Reading an antibody interface with stage V sporulation protein S

The starting design is an antibody Fv that meets stage V sporulation protein S from Streptomyces with both its heavy chain (HC) and light chain (LC). All structures and changes in binding here come from computation, not experiment.

Target: MDPKKENGADDAVFFVKSSTSATDLGAAVAHAIYARKNITLRAIGAGAINQAVKSVPIAQGYAGSRGHRLAMRPAFFTATVPEGEVSGLSFVVFDEAA

Starting design: VH: QVQLVQSGAEVKKPGSSVKVSCKASGGIFRNYVYSWVRQAPGQGLEWMGGIIPIDGETNYAQKFQGRVTITADESTSTAYMELSSLRSEDTAVYYCARGGPGGRVMDFWGQGTLVTVSS VL: DIVMTQSPDSLAVSLGERATINCKSSQSLLNPAINFNLLAWYQQKPGQPPKLLIYWADYRESGVPDRFSGSGSGTDFTLTISSLQAEDVAVYYCQQSYNSRLTFGQGTKVEIK

Co-folded model of the target and the binder:
């Protein structure tokens, strides 16, 4: 018995920037799905949000051949940066077939 | 099975343009990056640019900016690369490649298209 | 643009021996958003298109033999062939996909000694 396995799955948290390739992010998300991780994409600002959101249908294209069906649930979050607090969007990505 | 089939070899005059096609089969065409890489005789690999058909975003190597145009036609699952103002230095084999599990990493390659530029 | 420099330019190795190819990038290839090093290795045999061996520095592509492995992080990367076979005679390229403009190393030719 692995105590960490019984205490929950590993988390994959991606801090997306406007310069992040949606294709690279989609591949990373697909690998995290295969590893049965809890996936959260975090993005501050319109450019980063665009890349985060586009990565999900791209990941679906990679993962669908293995029977995965991806969905995401958006939420607001607040992050502390050197300049103070900023708000952004987080996207929990999950496999509906699981 | 993923396959990339390119158009046939071409002989061109300096100053003209060439348009090479790359027909993809296997997988959802719009979800992958399609890249173009060339190789001059006896030389290494040179990335020219790529396109993601899902949103039409293109990126080009600085060397080719302004001379290369990469397009995609989702209805025929075909990517295209057009190189203008050809010079003898553009003589090379031109490959198309598709991304895969590593994202923009070039997982599947076409057979190559020889373009010869001679006066 | 990110410059990719391979060493050596050519390498002669006896059958069954270890071959080691180095690749250095002019800046870190660690993508902080996805936490992977965006470095790939390709094999190209004469008259053939390149073939992907390794992506994300150390992920072996499907169908690639176990004798091929990648390692390294940041700016320094290595491709290792643990036991060179006759069919491994080729030119090997590293390639970065960190930024929007992808670049290849100059290539390393591997031959049987």
């Amino acid at each position: 018995m692995d105590p960490k396995k019984e205490n929950g799955a590993d988390d994959a948290v991606f801090f997306v920037k406007s310069s992040t390739s949606a294709t690279d992010l989609g591949a990373a998300v697909a690998h995290a799905i295969y590893a049965r991780k809890n996936i959260t994409l975090r993005a501050i600002g319109a450019g980063a949000i665009n890349q985060a959101v586009k990565s999900v249908p791209i990941a679906q294209g990679y993962a669908g051949s293995r029977g995965h069906r991806l969905a995401m649930r958006p939420a607001f979050f607040t992050a502390t940066v050197p300049e103070g607090e900023v708000s952004g969007l987080s996207f929990v990505v999950f496999d509906e077939a699981a | 099975q993923v396959q990339l089939v390119q158009s046939g070899a071409e002989v061109k005059k300096p100053g003209s343009s060439v348009k090479v096609s790359c027909k993809a089969s296997g997988g959802i065409f719009r979800n992958y990056v399609y890249s173009w890489v060339r190789q001059a005789p006896g030389q290494g690999l040179e990335w020219m640019g790529g396109i993601i058909p899902i949103d039409g975003e293109t990126n080009y190597a600085q060397k080719f900016q302004g001379r290369v145009t990469i397009t995609a036609d989702e209805s025929t699952s075909t990517a295209y690369m057009e190189l203008s103002s050809l010079r003898s230095e553009d003589t090379a084999v031109y490959y198309c490649a598709r991304g895969g599990p590593g994202g923009r990493v070039m997982d599947f390659w076409g057979q190559g298209t020889l373009v010869t530029v001679s006066s | 643009d990110i410059v990719m420099t391979q060493s050596p330019d050519s390498l002669a190795v006896s059958l069954g021996e270890r071959a080691t190819i180095n690749c250095k990038s002019s800046q870190s290839l660690l993508n902080p958003a996805i936490n992977f090093n965006l470095l790939a290795w390709y094999q190209q045999k004469p008259g053939q298109p390149p073939k992907l061996l390794i992506y994300w520095a150390d992920y072996r592509e499907s169908g690639v033999p176990d004798r091929f492995s990648g390692s390294g992080s940041g700016t320094d990367f290595t491709l290792t062939i643990s036991s060179l076979q006759a069919e491994d005679v080729a030119v090997y390229y590293c390639q970065q996909s960190y930024n929007s403009r992808l670049t290849f190393g100059q290539g390393t030719k591997v031959e049987i000694k």

Numbering runs sequentially along each chain. Binder residues carry HC or LC, and unlabelled residues are the target's. LC Ile34, Phe36, Tyr55 and Trp56 gather around the target helix bearing Asp24, Ala28 and His31. HC Arg104 pairs with Asp24, while HC Tyr32 and Asp55 reach Tyr62 and Lys54 on another helix. Each candidate is compared with the parent sequence, the best design so far.

The first candidate combines HC I52A and LC I34H. HC Ile52 grazes Thr23, and LC Ile34 packs against Phe14, Asp24, Leu25 and Ala28. Is it at least as good as the parent sequence?

Result: No, its predicted binding falls far short, and no reliable pose emerges. Polar histidine may suit this largely hydrophobic patch poorly, though either substitution could be responsible.

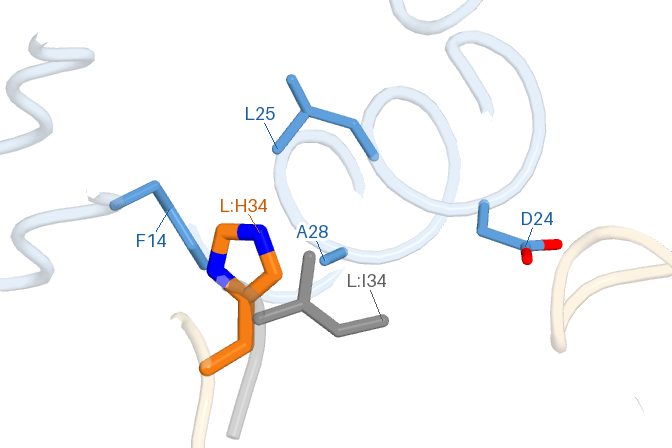
LC I34H on the parent pose near Phe14, Asp24, Leu25 and Ala28, with old side chains gray, new ones orange and target residues blue. Only one of the repeated predictions is pictured each time, with dashes for its possible hydrogen bonds; some don't hold up in repeat predictions, and the text doesn't count them.

LC Phe36 rests on Ala28, and LC Leu38 brushes Asp24. What verdict describes the binding consequence of LC F36S with L38I?

Result: Decline, as predicted. LC Ile38 still brushes Asp24, but LC Ser36 only skims Lys4. Losing the ring's cover over Ala28 is a plausible cause.

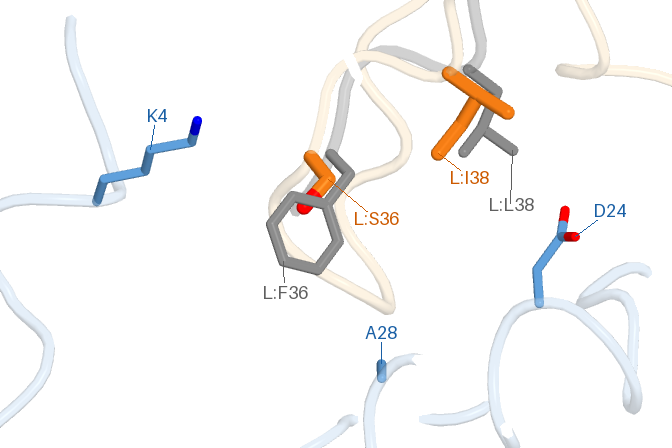
LC F36S and L38I with Lys4, Asp24 and Ala28.

HC Tyr32 packs on Tyr62, LC Ala33 on Thr20, and HC Gly103 lightly contacts Thr23, Asp24, Ala27 and Tyr62. With HC Y32F, HC G103S and LC A33N, does the binder gain or lose affinity?

Result: It loses a great deal of predicted affinity and has no dependable pose. Even serine may crowd the glycine's space, but the three effects cannot be separated.

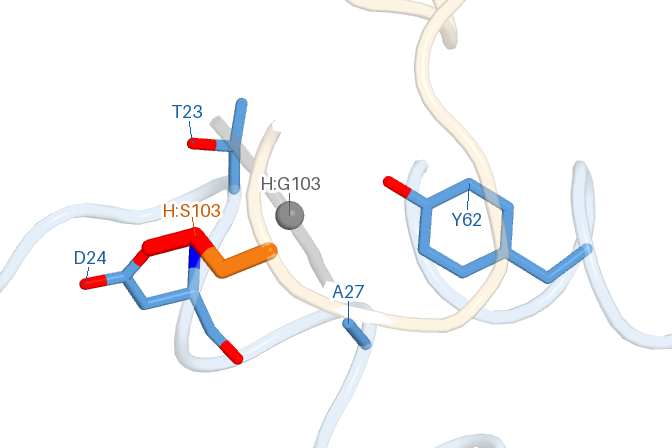
HC G103S with Thr23, Asp24, Ala27 and Tyr62.

HC Asn31 skims Thr23, Pro57, Ile58, Gly61 and Tyr62, while LC Leu38 brushes Asp24. How do HC N31K and LC L38Y alter the interaction?

Result: The modelled interaction is greatly diminished, leaving the pose uncertain. Both replacements are larger and may not fit so near the target.

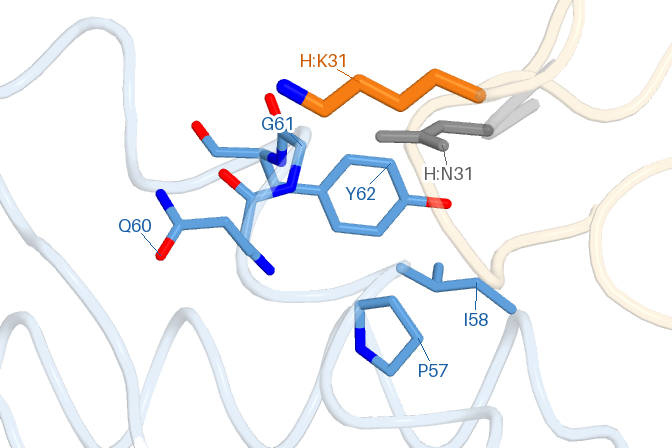
HC N31K on the parent pose beside Pro57, Ile58, Gly61 and Tyr62.

Suppose HC Y32M, HC R104L and LC W56N are swapped in. HC Tyr32 meets Tyr62, HC Arg104 hydrogen-bonds to Ser21 and salt-bridges Asp24, and LC Trp56 covers Ala27, Ala28 and His31. Would that be an upgrade?

Result: No, a severe predicted downgrade, without a trustworthy pose. Two aromatic surfaces and a positive charge disappear together, and any of them could matter.

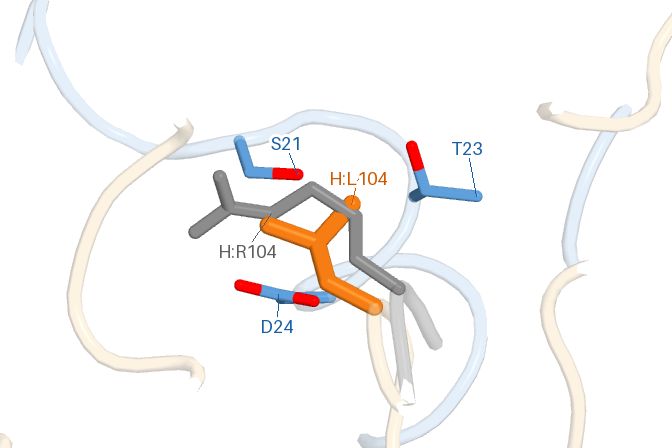
HC R104L on the parent pose with Ser21, Thr23 and Asp24.

HC Gly103 and Arg104 lie over Asp24, and LC Tyr59 grazes His31. Does a candidate with HC G103K, HC R104Y and LC Y59Q at least match the parent sequence?

Result: No, it is predicted to fall well short and cannot be placed reliably. A positive charge moved one position along apparently cannot stand in for arginine in this combination.

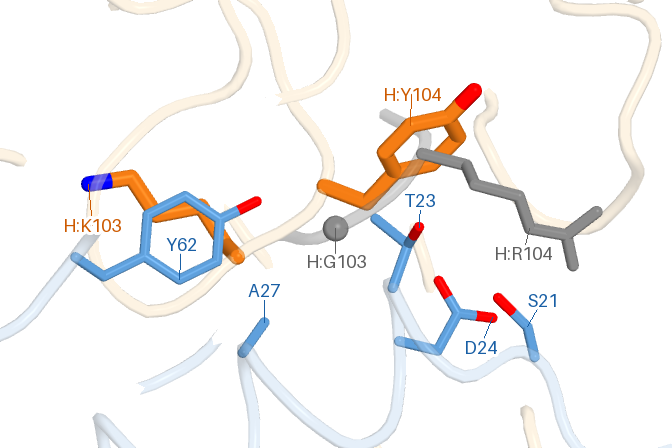
HC R104Y and G103K with Ser21, Thr23, Asp24, Ala27 and Tyr62.

HC Asn31 lies lightly against the Tyr62 helix, and LC Trp56 covers Ala27, Ala28 and His31. What follows from HC N31V with LC W56P?

Result: Decline, and a steep one in the prediction, with no settled pose. Proline lacks tryptophan's broad face and may also distort the loop.

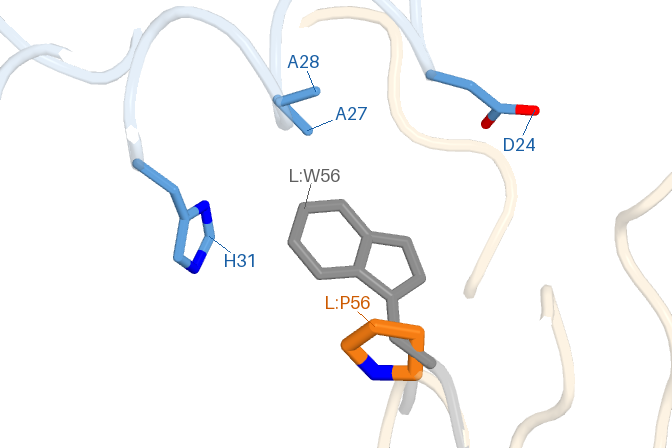
LC W56P on the parent pose with Asp24, Ala27, Ala28 and His31.

HC Asp55 forms a salt bridge with Lys54, and LC Ala33 sits against Thr20. Do HC D55S and LC A33L gain or lose affinity?

Result: Predicted affinity drops sharply. LC Leu33 packs on Phe14, Phe15 and Thr20, but HC Ser55 hardly reaches Lys54. The lost charge pair may outweigh the added packing, or leucine may itself be too bulky.

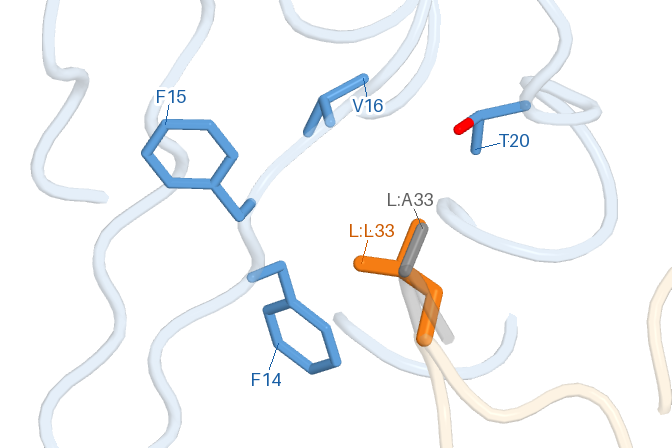
LC A33L with Phe14, Phe15, Val16 and Thr20.

HC Gly103 brushes Ala27 and its neighbours, while LC Trp56 packs there and on His31. What do HC G103N and LC W56N do to the interaction?

Result: It is heavily diminished in the model, and no firm pose remains. The pair plausibly adds bulk where room is scarce and removes it where cover is useful.

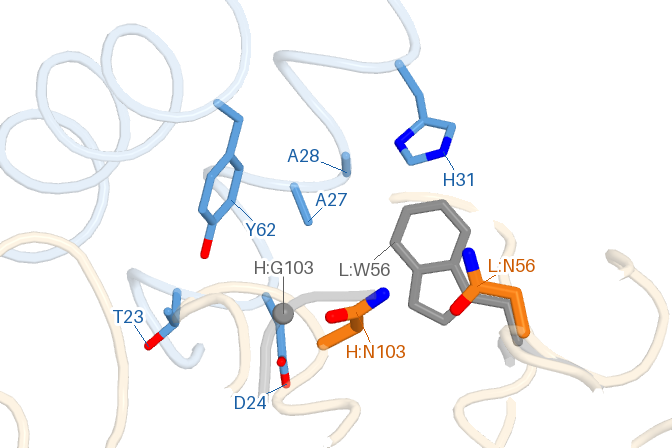
LC W56N and HC G103N on the parent pose around Asp24, Ala27, Ala28 and His31.

HC Arg104 engages Ser21 and Asp24, and LC Ile34 occupies the patch by Phe14 and Leu25. Would HC R104K with LC I34R be an upgrade?

Result: No, a major computed downgrade, with the pose unresolved. Lysine keeps the charge but lacks arginine's spread of hydrogen-bond donors, and a charge at LC 34 may be costly to bury.

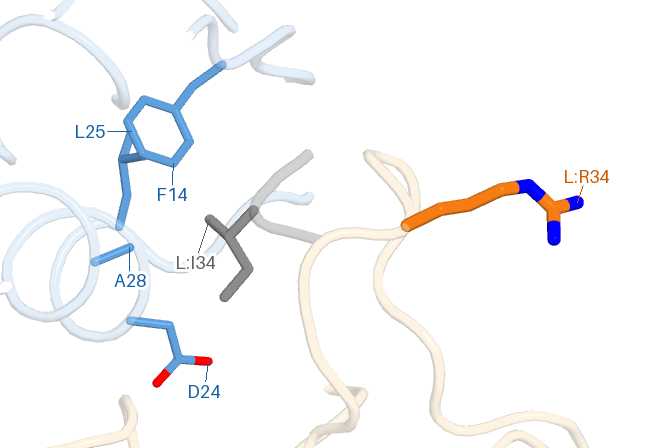
LC I34R on the parent pose with Phe14, Asp24, Leu25 and Ala28.

HC Gly102 skims Asp24 and Ala27, near the salt bridge of HC Arg104. Is the HC G102L and R104G candidate at least as good as the parent sequence?

Result: No, it is expected to bind far less well and lacks a credible pose. Glycine cannot form the salt bridge, and leucine may obstruct the loop's approach.

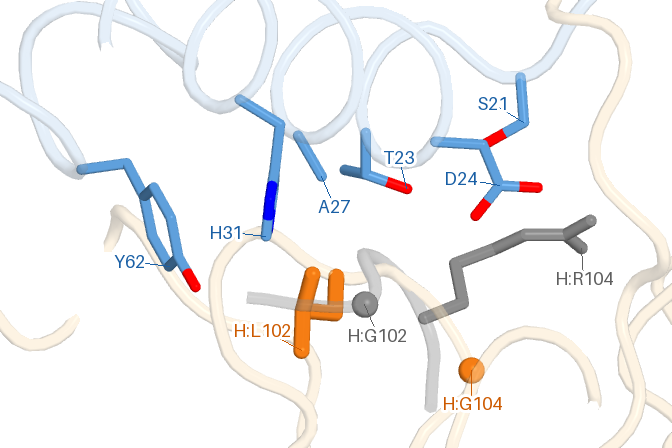
HC G102L and R104G with Ser21, Thr23, Asp24 and Ala27.

HC Tyr32 leans on Tyr62, and LC Ile34 on Phe14, Asp24, Leu25 and Ala28. Which word sums up HC Y32L with LC I34Y?

Result: Decline, by prediction. LC Tyr34 keeps those contacts and adds Thr20, and HC Arg104 picks up Thr23, but HC Leu32 makes no lasting contact. The patch seems to accommodate a ring, so the missing Tyr62 packing may be the cost.

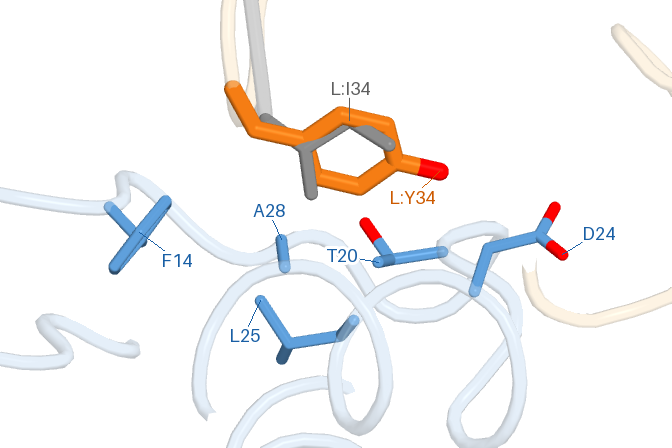
LC I34Y with Phe14, Thr20, Asp24, Leu25 and Ala28.

LC Phe36 packs on Ala28, and LC Ser97 grazes Asp24. Is affinity gained or lost with LC F36I and S97R?

Result: Much predicted affinity is lost, along with any reliable pose. Arginine near Asp24 looks complementary but might crowd HC Arg104, and isoleucine may not replace the ring.

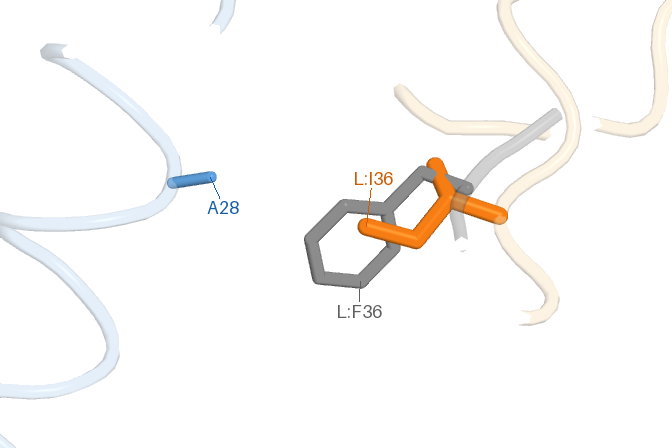
LC F36I on the parent pose beside Ala28.

HC Ile52 grazes Thr23, HC Ile54 has no persistent contact, and LC Pro32 brushes Lys17. How do HC I52T, HC I54V and LC P32D alter the interaction?

Result: The predicted interaction is enhanced, and this becomes the parent sequence. LC Asp32 forms a salt bridge with Lys17, and HC Arg104 adds packing on Thr23. HC Thr52 and Val54 contact the target much as their predecessors do, so the charge pair is the likeliest contributor, though it is not tested alone.

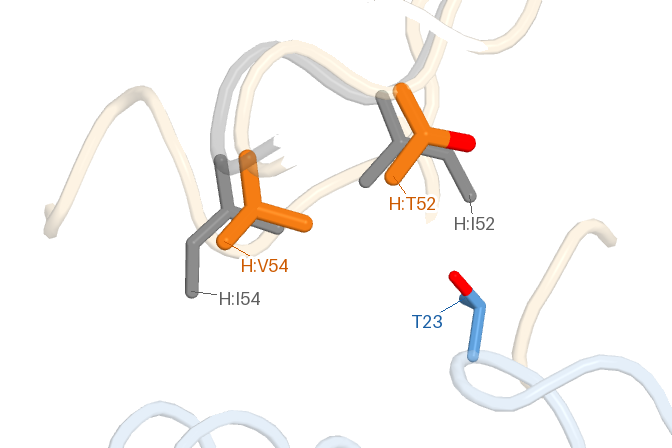
HC I52T and I54V near Thr23.

Suppose HC V33A and LC E61A go in. HC Val33 packs on Thr23, while LC Glu61 makes no steady contact. Would that be an upgrade?

Result: Yes, a predicted upgrade, and both are carried forward. HC Ala33 only brushes Thr23, but the HC Gly100 backbone gains a hydrogen bond to Tyr62, and HC Arg104 regains one to Ser21. A smaller side chain may let the neighbouring loop settle. Contacts reveal no role for LC Ala61.

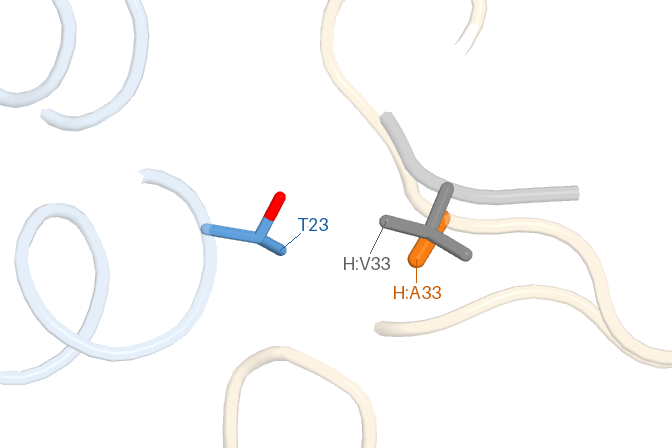
HC V33A beside Thr23.

LC Ala33 now skims Phe14, Phe15, Val16 and Thr20, LC Ile34 packs on Phe14, Leu25 and Ala28, and LC Asn35 brushes Lys4 and Val13. Do LC A33P, I34Q and N35S together match the parent sequence?

Result: No, modelled binding falls far below it. LC Gln34 packs on Val13 instead, and the other two lose steady contact. The Lys17 salt bridge and Ser21 hydrogen bond also vanish, suggesting that the loop slips off its site.

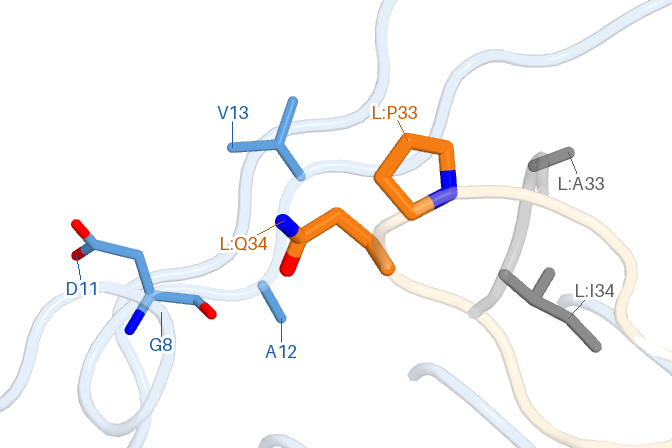
LC I34Q and A33P near Gly8, Asp11, Ala12 and Val13, with the parent laid onto the new pose.

HC Met106 has no regular target contact, and LC Ala33 lightly touches Phe14 through Val16 and Thr20. What do HC M106P and LC A33V bring?

Result: Improvement, as computed, giving a new parent sequence. LC Val33 packs on Lys17, although LC Phe36 no longer packs on Ala28. Valine may support the lysine beside its salt bridge. HC Pro106 makes no steady contact but could stiffen its loop.

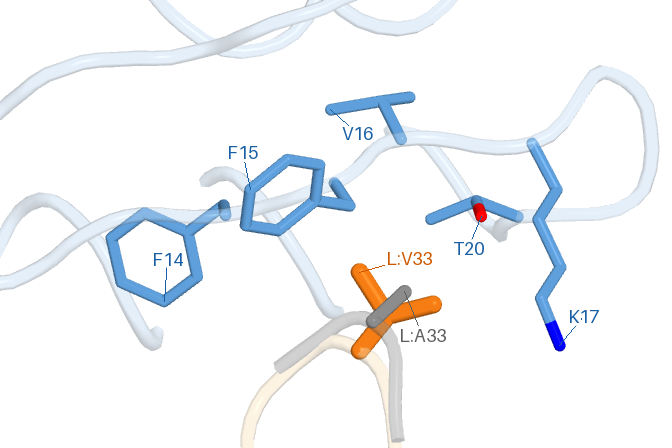
LC A33V with Phe14, Phe15, Val16, Lys17 and Thr20.

HC Val54 now grazes Lys54 and Ile58, while HC Gly56 has no stable contact. Do HC V54I and G56D gain or lose affinity?

Result: Neither; predicted affinity is about unchanged, and the parent sequence stays. The HC Ile54 backbone hydrogen-bonds to Lys54, HC Asp55 bonds to Gln51, and HC Asp56 finds no steady partner. The new bonds may merely replace bonds to water.

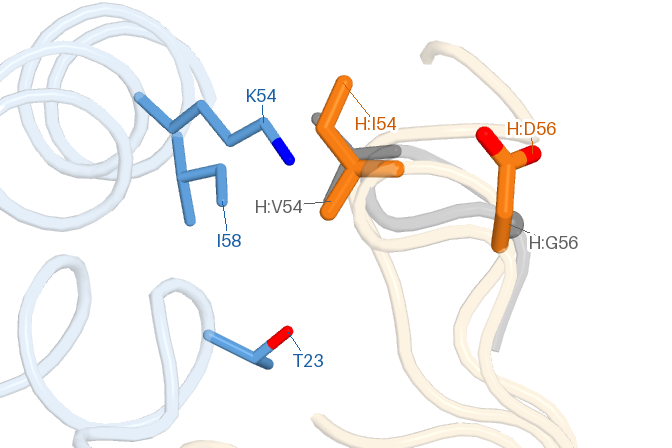
HC V54I and G56D with Thr23, Lys54 and Ile58.

The best design carries HC V33A, I52T, I54V and M106P with LC P32D, A33V and E61A. It is predicted to bind far better than the start, with a confidently modelled interface.

Final design: VH: QVQLVQSGAEVKKPGSSVKVSCKASGGIFRNYAYSWVRQAPGQGLEWMGGITPVDGETNYAQKFQGRVTITADESTSTAYMELSSLRSEDTAVYYCARGGPGGRVPDFWGQGTLVTVSS VL: DIVMTQSPDSLAVSLGERATINCKSSQSLLNDVINFNLLAWYQQKPGQPPKLLIYWADYRASGVPDRFSGSGSGTDFTLTISSLQAEDVAVYYCQQSYNSRLTFGQGTKVEIK

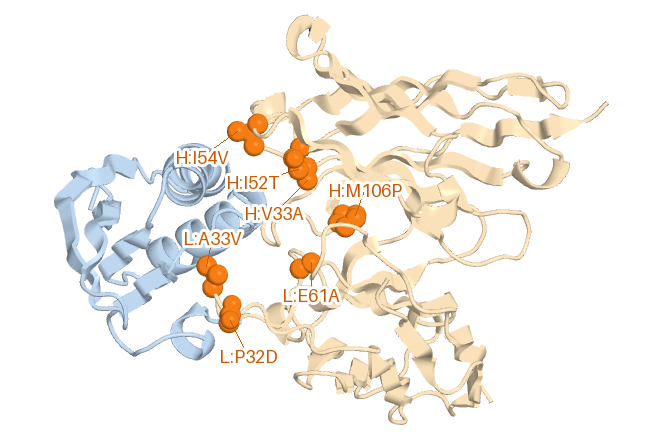
The whole complex, with the target pale blue, the binder pale orange and side chains differing from the start as orange spheres.

The predictions favor hydrophobic cover on the target's Asp24 to His31 helix: LC Ile34 against Phe14, Leu25 and Ala28, LC Trp56 over Ala27, Ala28 and His31, and LC Tyr55 and Tyr59 at His31. Around it they favor matched charges, with HC Arg104 at Asp24 and aspartates at HC 55, LC 32 and LC 58 facing Lys54, Lys17 and Lys5. Tyr62 takes the ring of HC Tyr32 and a backbone bond from HC Gly100. Alanine at HC 33 and valine at LC 33 appear to suit their surroundings.

The predictions argue against side chains at HC Gly102 and Gly103, strongly polar residues at LC 34, and replacing HC Arg104, HC Asp55 or the contacting aromatics. Every candidate combines substitutions, so these preferences for single positions remain inferences.